# What Does a DUF1491 Family Protein Ask of a Nanobody?

Our target is a DUF1491 family protein from Alphaproteobacteria, and the binder is a nanobody, a single antibody domain that reaches its target mainly through three loops, CDR1, CDR2 and CDR3. Structures and outcomes alike are computed, not measured in the lab, so whether any of these designs really binds is unknown.

Target sequence: MSARLKTEIWVAAMIRRYEAQGVPVMVIAKGDVDGGAVLVKHNRFAAGCRLYAQVRTPEGAAAWMAVAGGDKAGDDARAQEMACDDYIRRERDIDPDVWAIEVEDARGVFTPDGAVVS

Starting design: QVQLVESGGGLVQPGRSLRLSCAASGYILIGAHYAWYRQAPGKQRELVASISSRGRMKYADSVKGRFTISRDNGKNTVYLQMNSLKPEDTAVYYCNVKRLDYWGQGTQVTVSS

Folding the sequences together gives this model.
């Protein structure tokens, strides 16, 4: 079983990685610094918006799951972003330990680190 | 794509105990927040207990002191220990992952003489 980075460190590393590529990454809501789970809002502006949650596959591997926004919220980018924001708000109301970060990625260079399940 | 399977329900006499289990499988949310709800015939589903990813527990007033929620993250299983059962505890008990609004099929608990 691999050691997991503290969430605060992981978030800081992600911010630096994408800042170096000209992709702003912002903390929408700070959660538990040691072990809070992370929601990633991938905002492509006119190209759409999708929210990812951290999951474990049946095999035990780390992965990401699209949980809000995207085509399931319709074709309108504003509606997709609103669905993501609504999910974040509801999650934060239930569990303040969860982090939410936003990746502002008009160019589409962001990819979640690891497998993505839909 | 998480599955929740409740077990441990049954028919018991007042004052006895039952332990419910909720096994989660498939894609498991990291940091999942679990809850137990119950629904008696003709009534709305009500929250019984919840447990956060960090182990913070909450209970409905009607079960406080009698029920204990716990989790085993290594087994992806959540438990509800129900002591000093009363007839008003009779209901179908459901497990829930709040983030994804996923529900199990429920397990019947009947407390009767």
């Amino acid at each position: 079983m691999s050691a997991r980075l503290k969430t605060e460190i992981w978030v800081a590393a992600m911010i630096r990685r994408y800042e170096a590529q000209g992709v702003p990454v912002m903390v929408i809501a700070k959660g538990d610094v040691d072990g809070g789970a992370v929601l990633v809002k991938h905002n492509r502006f006119a190209a759409g918006c999708r929210l990812y949650a951290q999951v474990r596959t049946p095999e035990g591997a780390a992965a990401w799951m699209a949980v809000a926004g995207g085509d399931k919220a319709g074709d309108d980018a504003r509606a997709q972003e609103m669905a993501c924001d609504d999910y974040i708000r509801r999650e934060r109301d239930i569990d303040p330990d969860v982090w939410a970060i936003e990746v502002e990625d008009a160019r589409g260079v962001f990819t979640p680190d690891g497998a993505v399940v839909s | 794509q998480v599955q929740l399977v409740e077990s441990g329900g049954g028919l018991v006499q007042p004052g006895r105990s039952l332990r419910l289990s909720c096994a989660a499988s498939g894609y498991i949310l990291i940091g999942a927040h679990y809850a137990w709800y119950r629904q008696a015939p003709g009534k709305q589903r009500e929250l019984v207990a919840s447990i956060s990813s960090r182990g913070r527990m909450k209970y409905a007033d009607s079960v406080k002191g009698r029920f204990t929620i716990s989790r085993d993250n290594g087994k992806n299983t959540v438990y509800l220990q129900m002591n000093s059962l009363k007839p008003e505890d009779t209901a179908v008990y459901y497990c829930n992952v709040k983030r994804l609004d996923y529900w199990g099929q429920g397990t019947q608990v009947t407390v009767s003489s």

Residues are numbered straight along each chain shown, not by an antibody scheme.

How does the starting design sit? CDR1 lies along a target strand. The backbones of the binder's I28 and I30 hydrogen-bond with the backbones of the target's R56 and Q54, while the binder's Y27 rests among T57, P58, M65 and V117. CDR2 brings positive charge to acidic loops: the binder's R54 forms a salt bridge with D32, and its R56 does so with D95 and D97. CDR3 meets a target helix, where the binder's R99 pairs with E91 and L100 sits against V67 on a neighbouring strand. The binder's H33 and K98 both lean on the target's I94.

We now change this binder step by step. Each design is compared with the parent, the best version so far, and a mutation is carried forward only if it improves on that parent.

## G26N

Q: G26, at the start of CDR1, has no side chain and only grazes the target's R56, T57 and P58. In a hypothetical where the parent acquires G26N, which direction would predicted binding move?

A: Downward, most likely. The model no longer settles on a dependable placement for the binder, so there are no new contacts to read. Perhaps there is little room here for any side chain. The parent is unchanged.

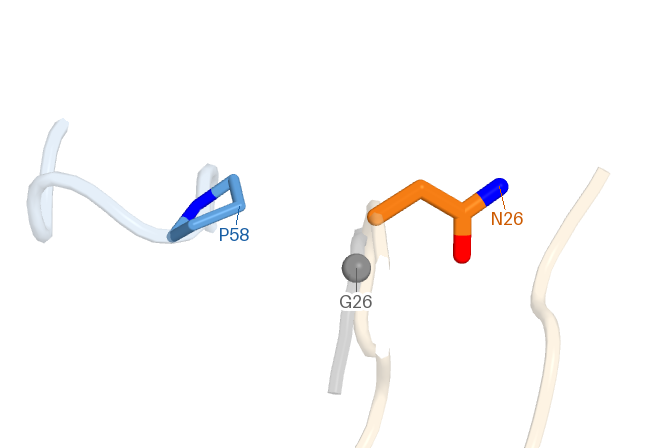
Close-up of G26N, with the old side chain in gray, the new one in orange and the target's P58 in blue. In every panel, a dashed line is a polar contact in that particular model; a bond that most other predictions lack is treated as absent in the text.

## R54P

Q: R54 in CDR2 holds a salt bridge with the target's D32 and lies against D97. Hypothetically, would R54P make this binder worse at binding the target or better?

A: Neither better nor worse, by the prediction. P54 has no charge to offer and makes only light contact with D95 and D97. The salt bridge with D32 is gone, yet the outcome hardly moves, which suggests that this charge pair contributes little overall. The parent stays as it is.

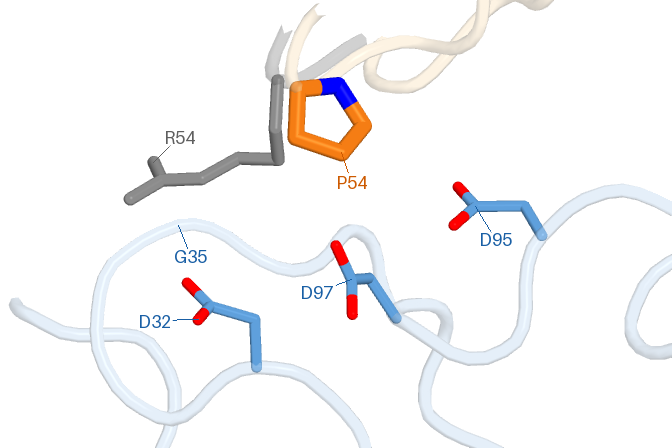
Close-up of R54P with the target's D32, G35, D95 and D97.

## I28P

Q: I28 in CDR1 meets the target's R56 backbone to backbone, through a hydrogen bond. How would you characterise the impact of I28P on the bound state?

A: The bound state is predicted to be essentially unaltered. P28 keeps the backbone hydrogen bond and also rests against R56. Nearby, the binder's Y27 gains contact with V55 and I30 with A62, while the hydrogen bond from R99's backbone to Y87 disappears. The likely reason for the tie is that the main contact here belongs to the backbone, not the side chain. I28 remains in the parent.

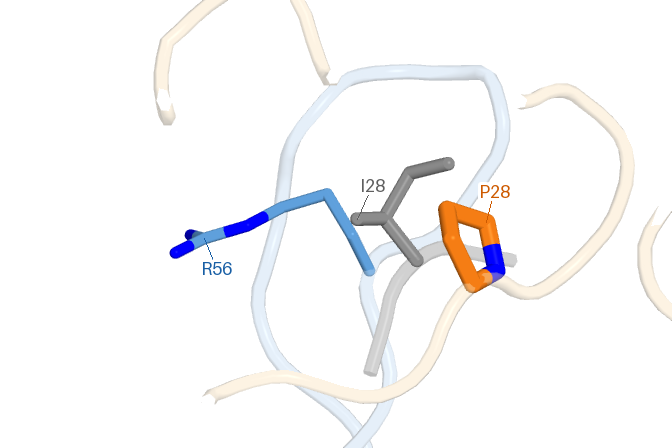
Close-up of I28P with the target's R56.

## G31E

Q: G31, further along CDR1, lightly touches the target's A37 and D95. Kindly let me know what you would expect G31E to do to the strength of binding, if anything.

A: Probably weaken it, according to the model. The complex loses its well-defined arrangement, so E31 has no contacts we can trust. One plausible cause is charge: glutamate is acidic, and it arrives beside the acidic D95. The mutation is not carried forward.

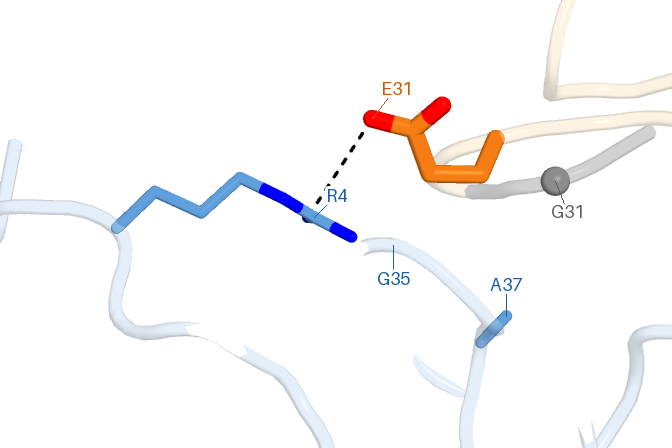
Close-up of G31E with the target's R4, G35 and A37.

## I28W

Q: Back to I28 and its backbone hydrogen bond with the target's R56. Is the I28W variant predicted to be worse at binding than the parent?

A: No, they're comparable. W28 keeps the same backbone bond, even with a far larger aromatic side chain. Elsewhere, the binder's Y27 reaches V55, S53 hydrogen-bonds to D95 through its backbone and R54 touches G35, while R99's backbone again loses Y87. As with proline, the preserved backbone bond probably matters more than the side chain. The parent is unchanged.

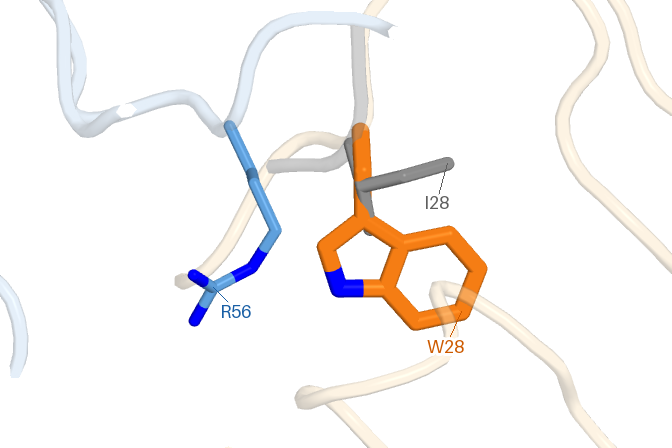
Close-up of I28W with the target's R56.

## I28V

Q: The same position once more, now with a side chain only slightly smaller than isoleucine's. In a hypothetical where the parent acquires I28V, which direction would predicted binding move?

A: Probably nowhere; it stays flat. V28 retains the backbone hydrogen bond with the target's R56, and the binder's R54 now touches G35. Three quite different side chains have given the same answer, which fits a position that works mostly through its backbone. I28 stays.

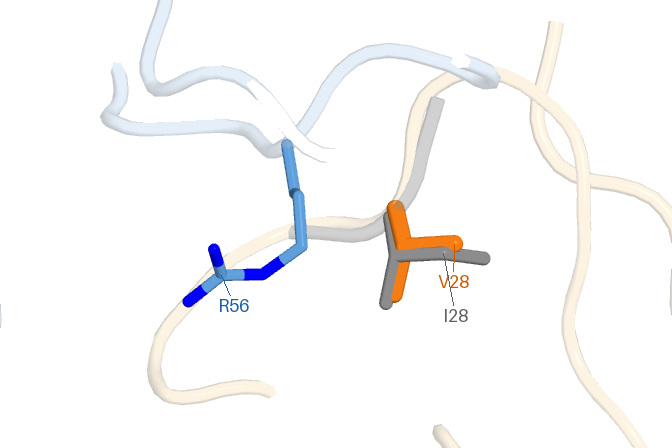
Close-up of I28V with the target's R56.

## R56L

Q: The binder's R56, in CDR2, forms salt bridges with the target's D95 and D97. Hypothetically, would R56L make this binder worse at binding the target or better?

A: Neither, as far as the model can tell. L56 has no lasting contact with the target, and the binder's R54 also loses its salt bridge with D32. Other contacts appear: Y27 meets V55, H33 hydrogen-bonds to E91, and R99's side chain hydrogen-bonds to the backbone of R90. R99 gives up its backbone bond to Y87 and its close packing with E91. The new contacts may offset the lost ones, but the contacts alone don't settle it. The parent keeps R56.

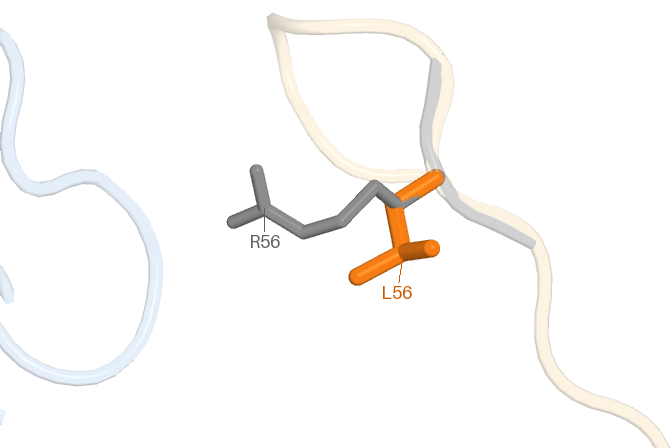
Close-up of R56L, with the old binder laid onto the new pose and no target residue close enough to be drawn.

## G26I

Q: We return to G26, which skims the target's R56, T57 and P58. How would you characterise the impact of G26I on the bound state?

A: The bound state is predicted to be destabilised. Once more the model offers no reliable placement. Asparagine is polar and isoleucine is greasy, yet both do worse, so the shared problem is more likely the presence of a side chain than its polarity. The parent retains G26.

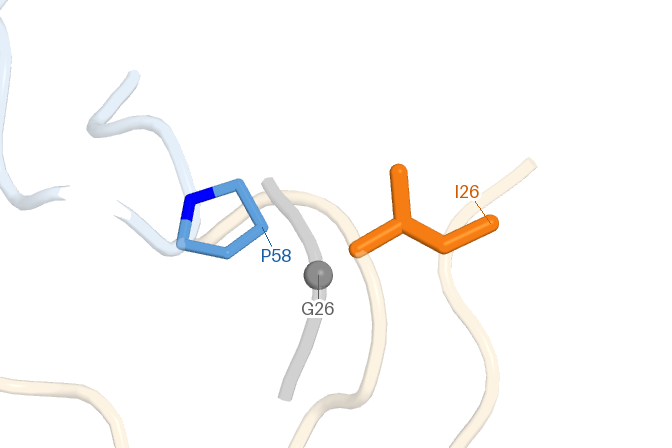
Close-up of G26I with the target's P58.

## R54Y

Q: R54 pairs with the target's D32 and lies against D97, and we have already seen proline in its place. Kindly let me know what you would expect R54Y to do to the strength of binding, if anything.

A: Probably weaken it, on the model's reckoning. The predicted complex becomes too uncertain for Y54's contacts to be read. Losing the positive charge can't be the whole explanation, because proline loses it too and holds level. The bulk of the aromatic ring is a reasonable suspect. R54 stays in the parent.

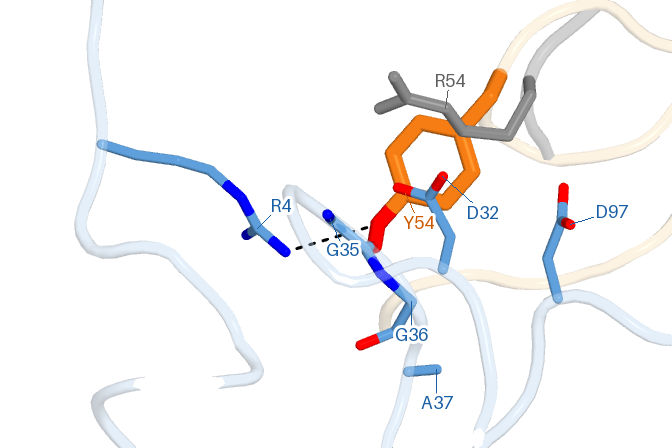
Close-up of R54Y with the target's R4, D32, G35, G36, A37 and D97.

## I30R

Q: I30 in CDR1 hydrogen-bonds with the target's Q54, backbone to backbone, and its side chain lies over Q54 and V55. Is the I30R variant predicted to be worse at binding than the parent?

A: No, they're comparable. R30 keeps the backbone bond, adds another hydrogen bond to Q54 and touches A37. It also comes close to the target's R4, another positive charge. The binder's R54 gains contact with G35. Perhaps the extra polar contact and the like-charge repulsion roughly cancel. I30 remains.

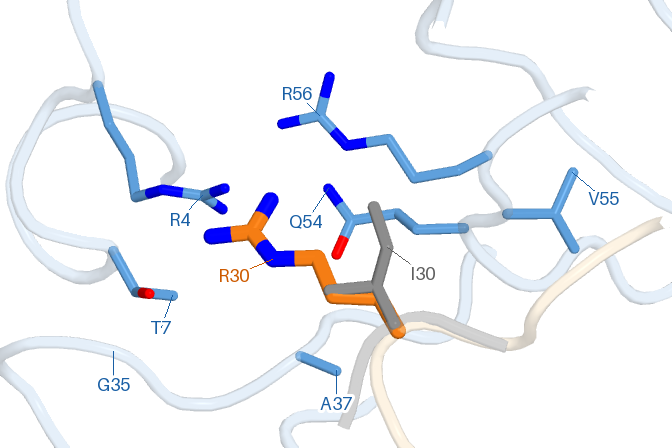
Close-up of I30R with the target's R4, T7, G35, A37, Q54, V55 and R56.

## G31Y

Q: G31 is again the site, a glycine in light contact with the target's A37 and D95. In a hypothetical where the parent acquires G31Y, which direction would predicted binding move?

A: Downward, most likely. No trustworthy arrangement emerges, so Y31's contacts stay unknown. Tyrosine is normally uncharged, so the repulsion suggested for glutamate can't explain this result. Here the size of the ring may be what hurts. The parent is unchanged.

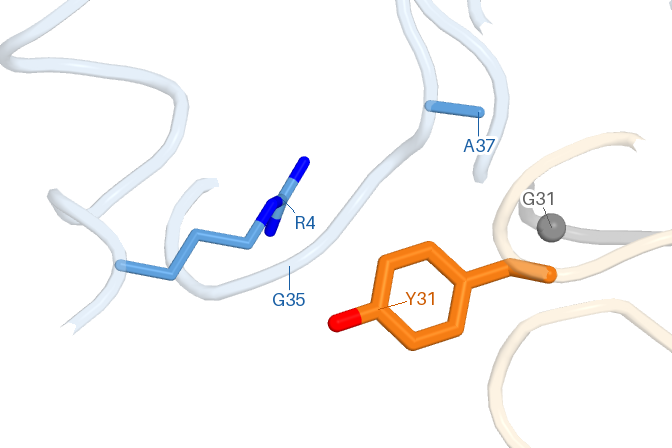
Close-up of G31Y with the target's R4, G35 and A37.

## G26L

Q: One more side chain goes in at G26, beside the target's R56, T57 and P58. Hypothetically, would G26L make this binder worse at binding the target or better?

A: Worse, the model predicts. The binder's placement again becomes unreliable. Leucine joins asparagine and isoleucine, and the simplest reading still covers all three: this spot seems to have no room for a side chain. G26 stays.

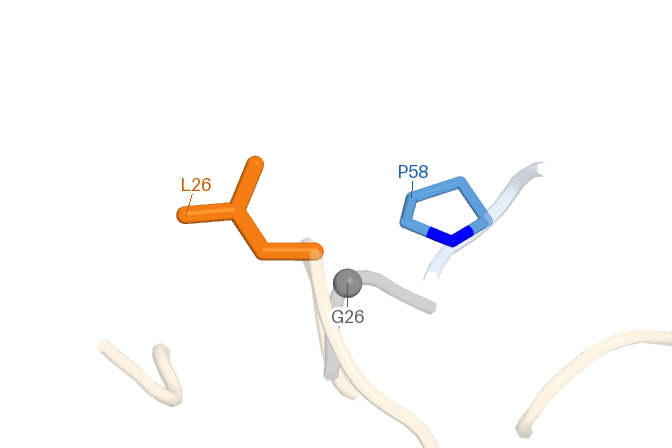
Close-up of G26L with the target's P58.

## R99V

Q: R99 in CDR3 forms a salt bridge with the target's E91, lies against it, and hydrogen-bonds to Y87 through its own backbone. How would you characterise the impact of R99V on the bound state?

A: The bound state is predicted to be stabilised, and by a large margin. V99 gives up the salt bridge and rests against Y87, R90 and E91. The binder's L100 now reaches Y87 as well, and R54 touches G35. A likely reason is that a compact, greasy side chain suits this stretch of helix better than a charged one, which pays a price for leaving water. The mutation is carried forward, and the parent now has V99.

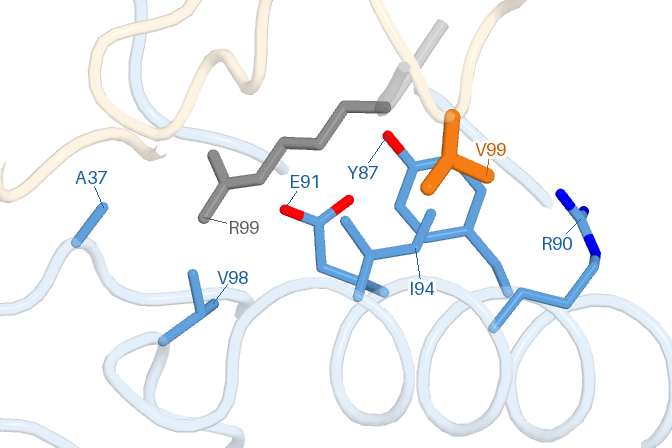
Close-up of R99V with the target's A37, Y87, R90, E91, I94 and V98.

## G31L

Q: In the new parent, G31 lightly touches the target's A37, Q54, E91 and D95. Kindly let me know what you would expect G31L to do to the strength of binding, if anything.

A: Probably nothing, by the model's estimate. L31 settles among A37, L39, E91 and V98, and the binder's H33 now contacts and hydrogen-bonds to E91. In exchange, S53 loses its hydrogen bond to D95, and R54 trades its salt bridge with D32 and its contact with G35 for contact with D95. Greasy contacts gained may be balanced by polar ones lost. The parent keeps G31.

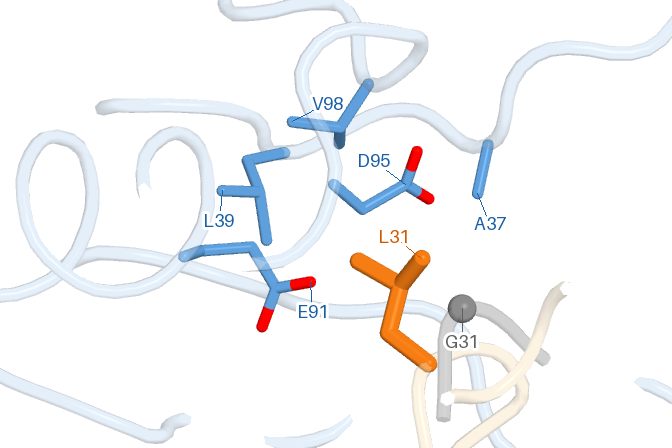
Close-up of G31L with the target's A37, L39, E91, D95 and V98.

## H33R

Q: H33 in CDR1 lies against the target's I94, with the acidic D95 next along the chain. Is the H33R variant predicted to be worse at binding than the parent?

A: No, they're comparable. R33 leaves I94 and forms a salt bridge with D95, but the whole binder shifts. Y27 gains M65, R54 gains D34, and S53 swaps its bond to D95 for one to the backbone of G35. L29 loses V55 and M65. The new charge pair may only pay for what the shift costs. H33 stays.

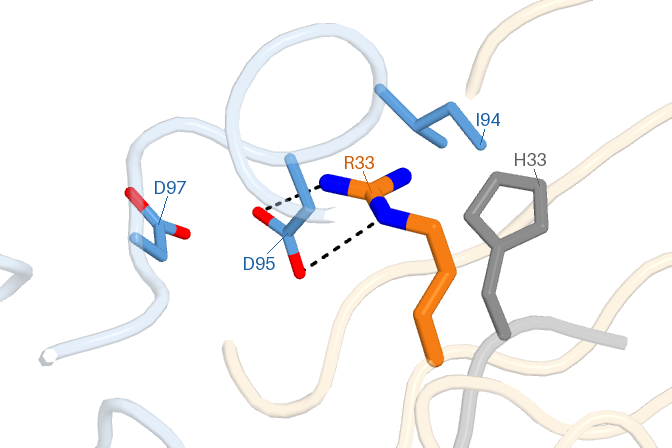
Close-up of H33R with the target's I94, D95 and D97.

## H33T

Q: H33 still rests on the target's I94. In a hypothetical where the parent acquires H33T, which direction would predicted binding move?

A: Upward, most likely. T33 keeps the contact with I94, and the backbone of the binder's V99 now hydrogen-bonds to R90. A smaller side chain may simply fit more easily beside I94. The mutation is carried forward, so the parent now has T33 and V99.

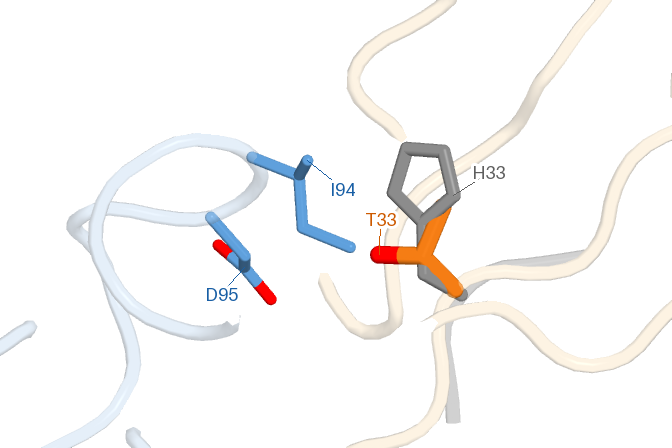
Close-up of H33T with the target's I94 and D95.

## V99I

Q: V99 sits among the target's Y87, R90, E91 and I94, and its backbone hydrogen-bonds to R90. Hypothetically, would V99I make this binder worse at binding the target or better?

A: Better, by prediction. I99 touches the same four residues, although the backbone bond to R90 no longer appears. Isoleucine is slightly larger and greasier than valine, so fuller hydrophobic contact is the likely gain. The mutation is carried forward.

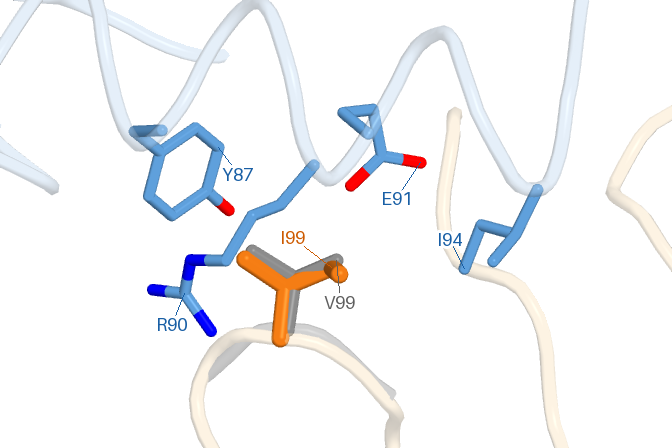
Close-up of V99I with the target's Y87, R90, E91 and I94.

## The overall best

The last parent, with T33 and I99, is the best design overall. It is predicted to bind far better than the starting design, and its modelled interface is confident.

Final design: QVQLVESGGGLVQPGRSLRLSCAASGYILIGATYAWYRQAPGKQRELVASISSRGRMKYADSVKGRFTISRDNGKNTVYLQMNSLKPEDTAVYYCNVKILDYWGQGTQVTVSS

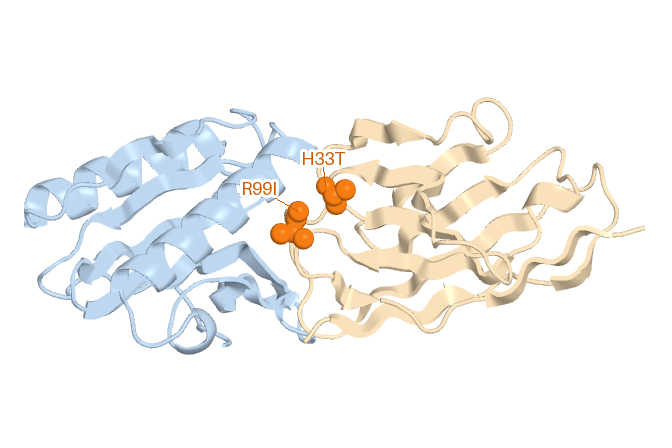
The whole final complex, with the target in pale blue, the binder in pale orange and the side chains that differ from the start as orange spheres.

## What does this target want from a binder?

First, the predictions favor a greasy side chain at position 99, facing the helix residues Y87, R90, E91 and I94. Valine far outdoes arginine there, and isoleucine improves on valine. A visible salt bridge, like the one R99 made with E91, is no proof of a good fit.

Second, they favor a small side chain at position 33, beside I94. Threonine beats histidine, while arginine only matches it despite reaching D95.

Third, position 26 should stay glycine, since all three replacements do worse. Position 31 is safest as glycine too: glutamate and tyrosine do worse, while leucine holds level, though it was tried in a later parent.

Fourth, the strand contacts of CDR1 rest largely on backbone. Position 28 accepts proline, tryptophan or valine, and position 30 accepts arginine, without a clear change.

Finally, the arginines at 54 and 56 face the acidic residues D32 and D97 in the final model, but neither looks essential: proline at 54 and leucine at 56 both hold level. Tyrosine at 54 is the one to avoid. Y27, L29 and L100 also make greasy contacts in the final model, but they were never mutated, so how much they matter remains an open question.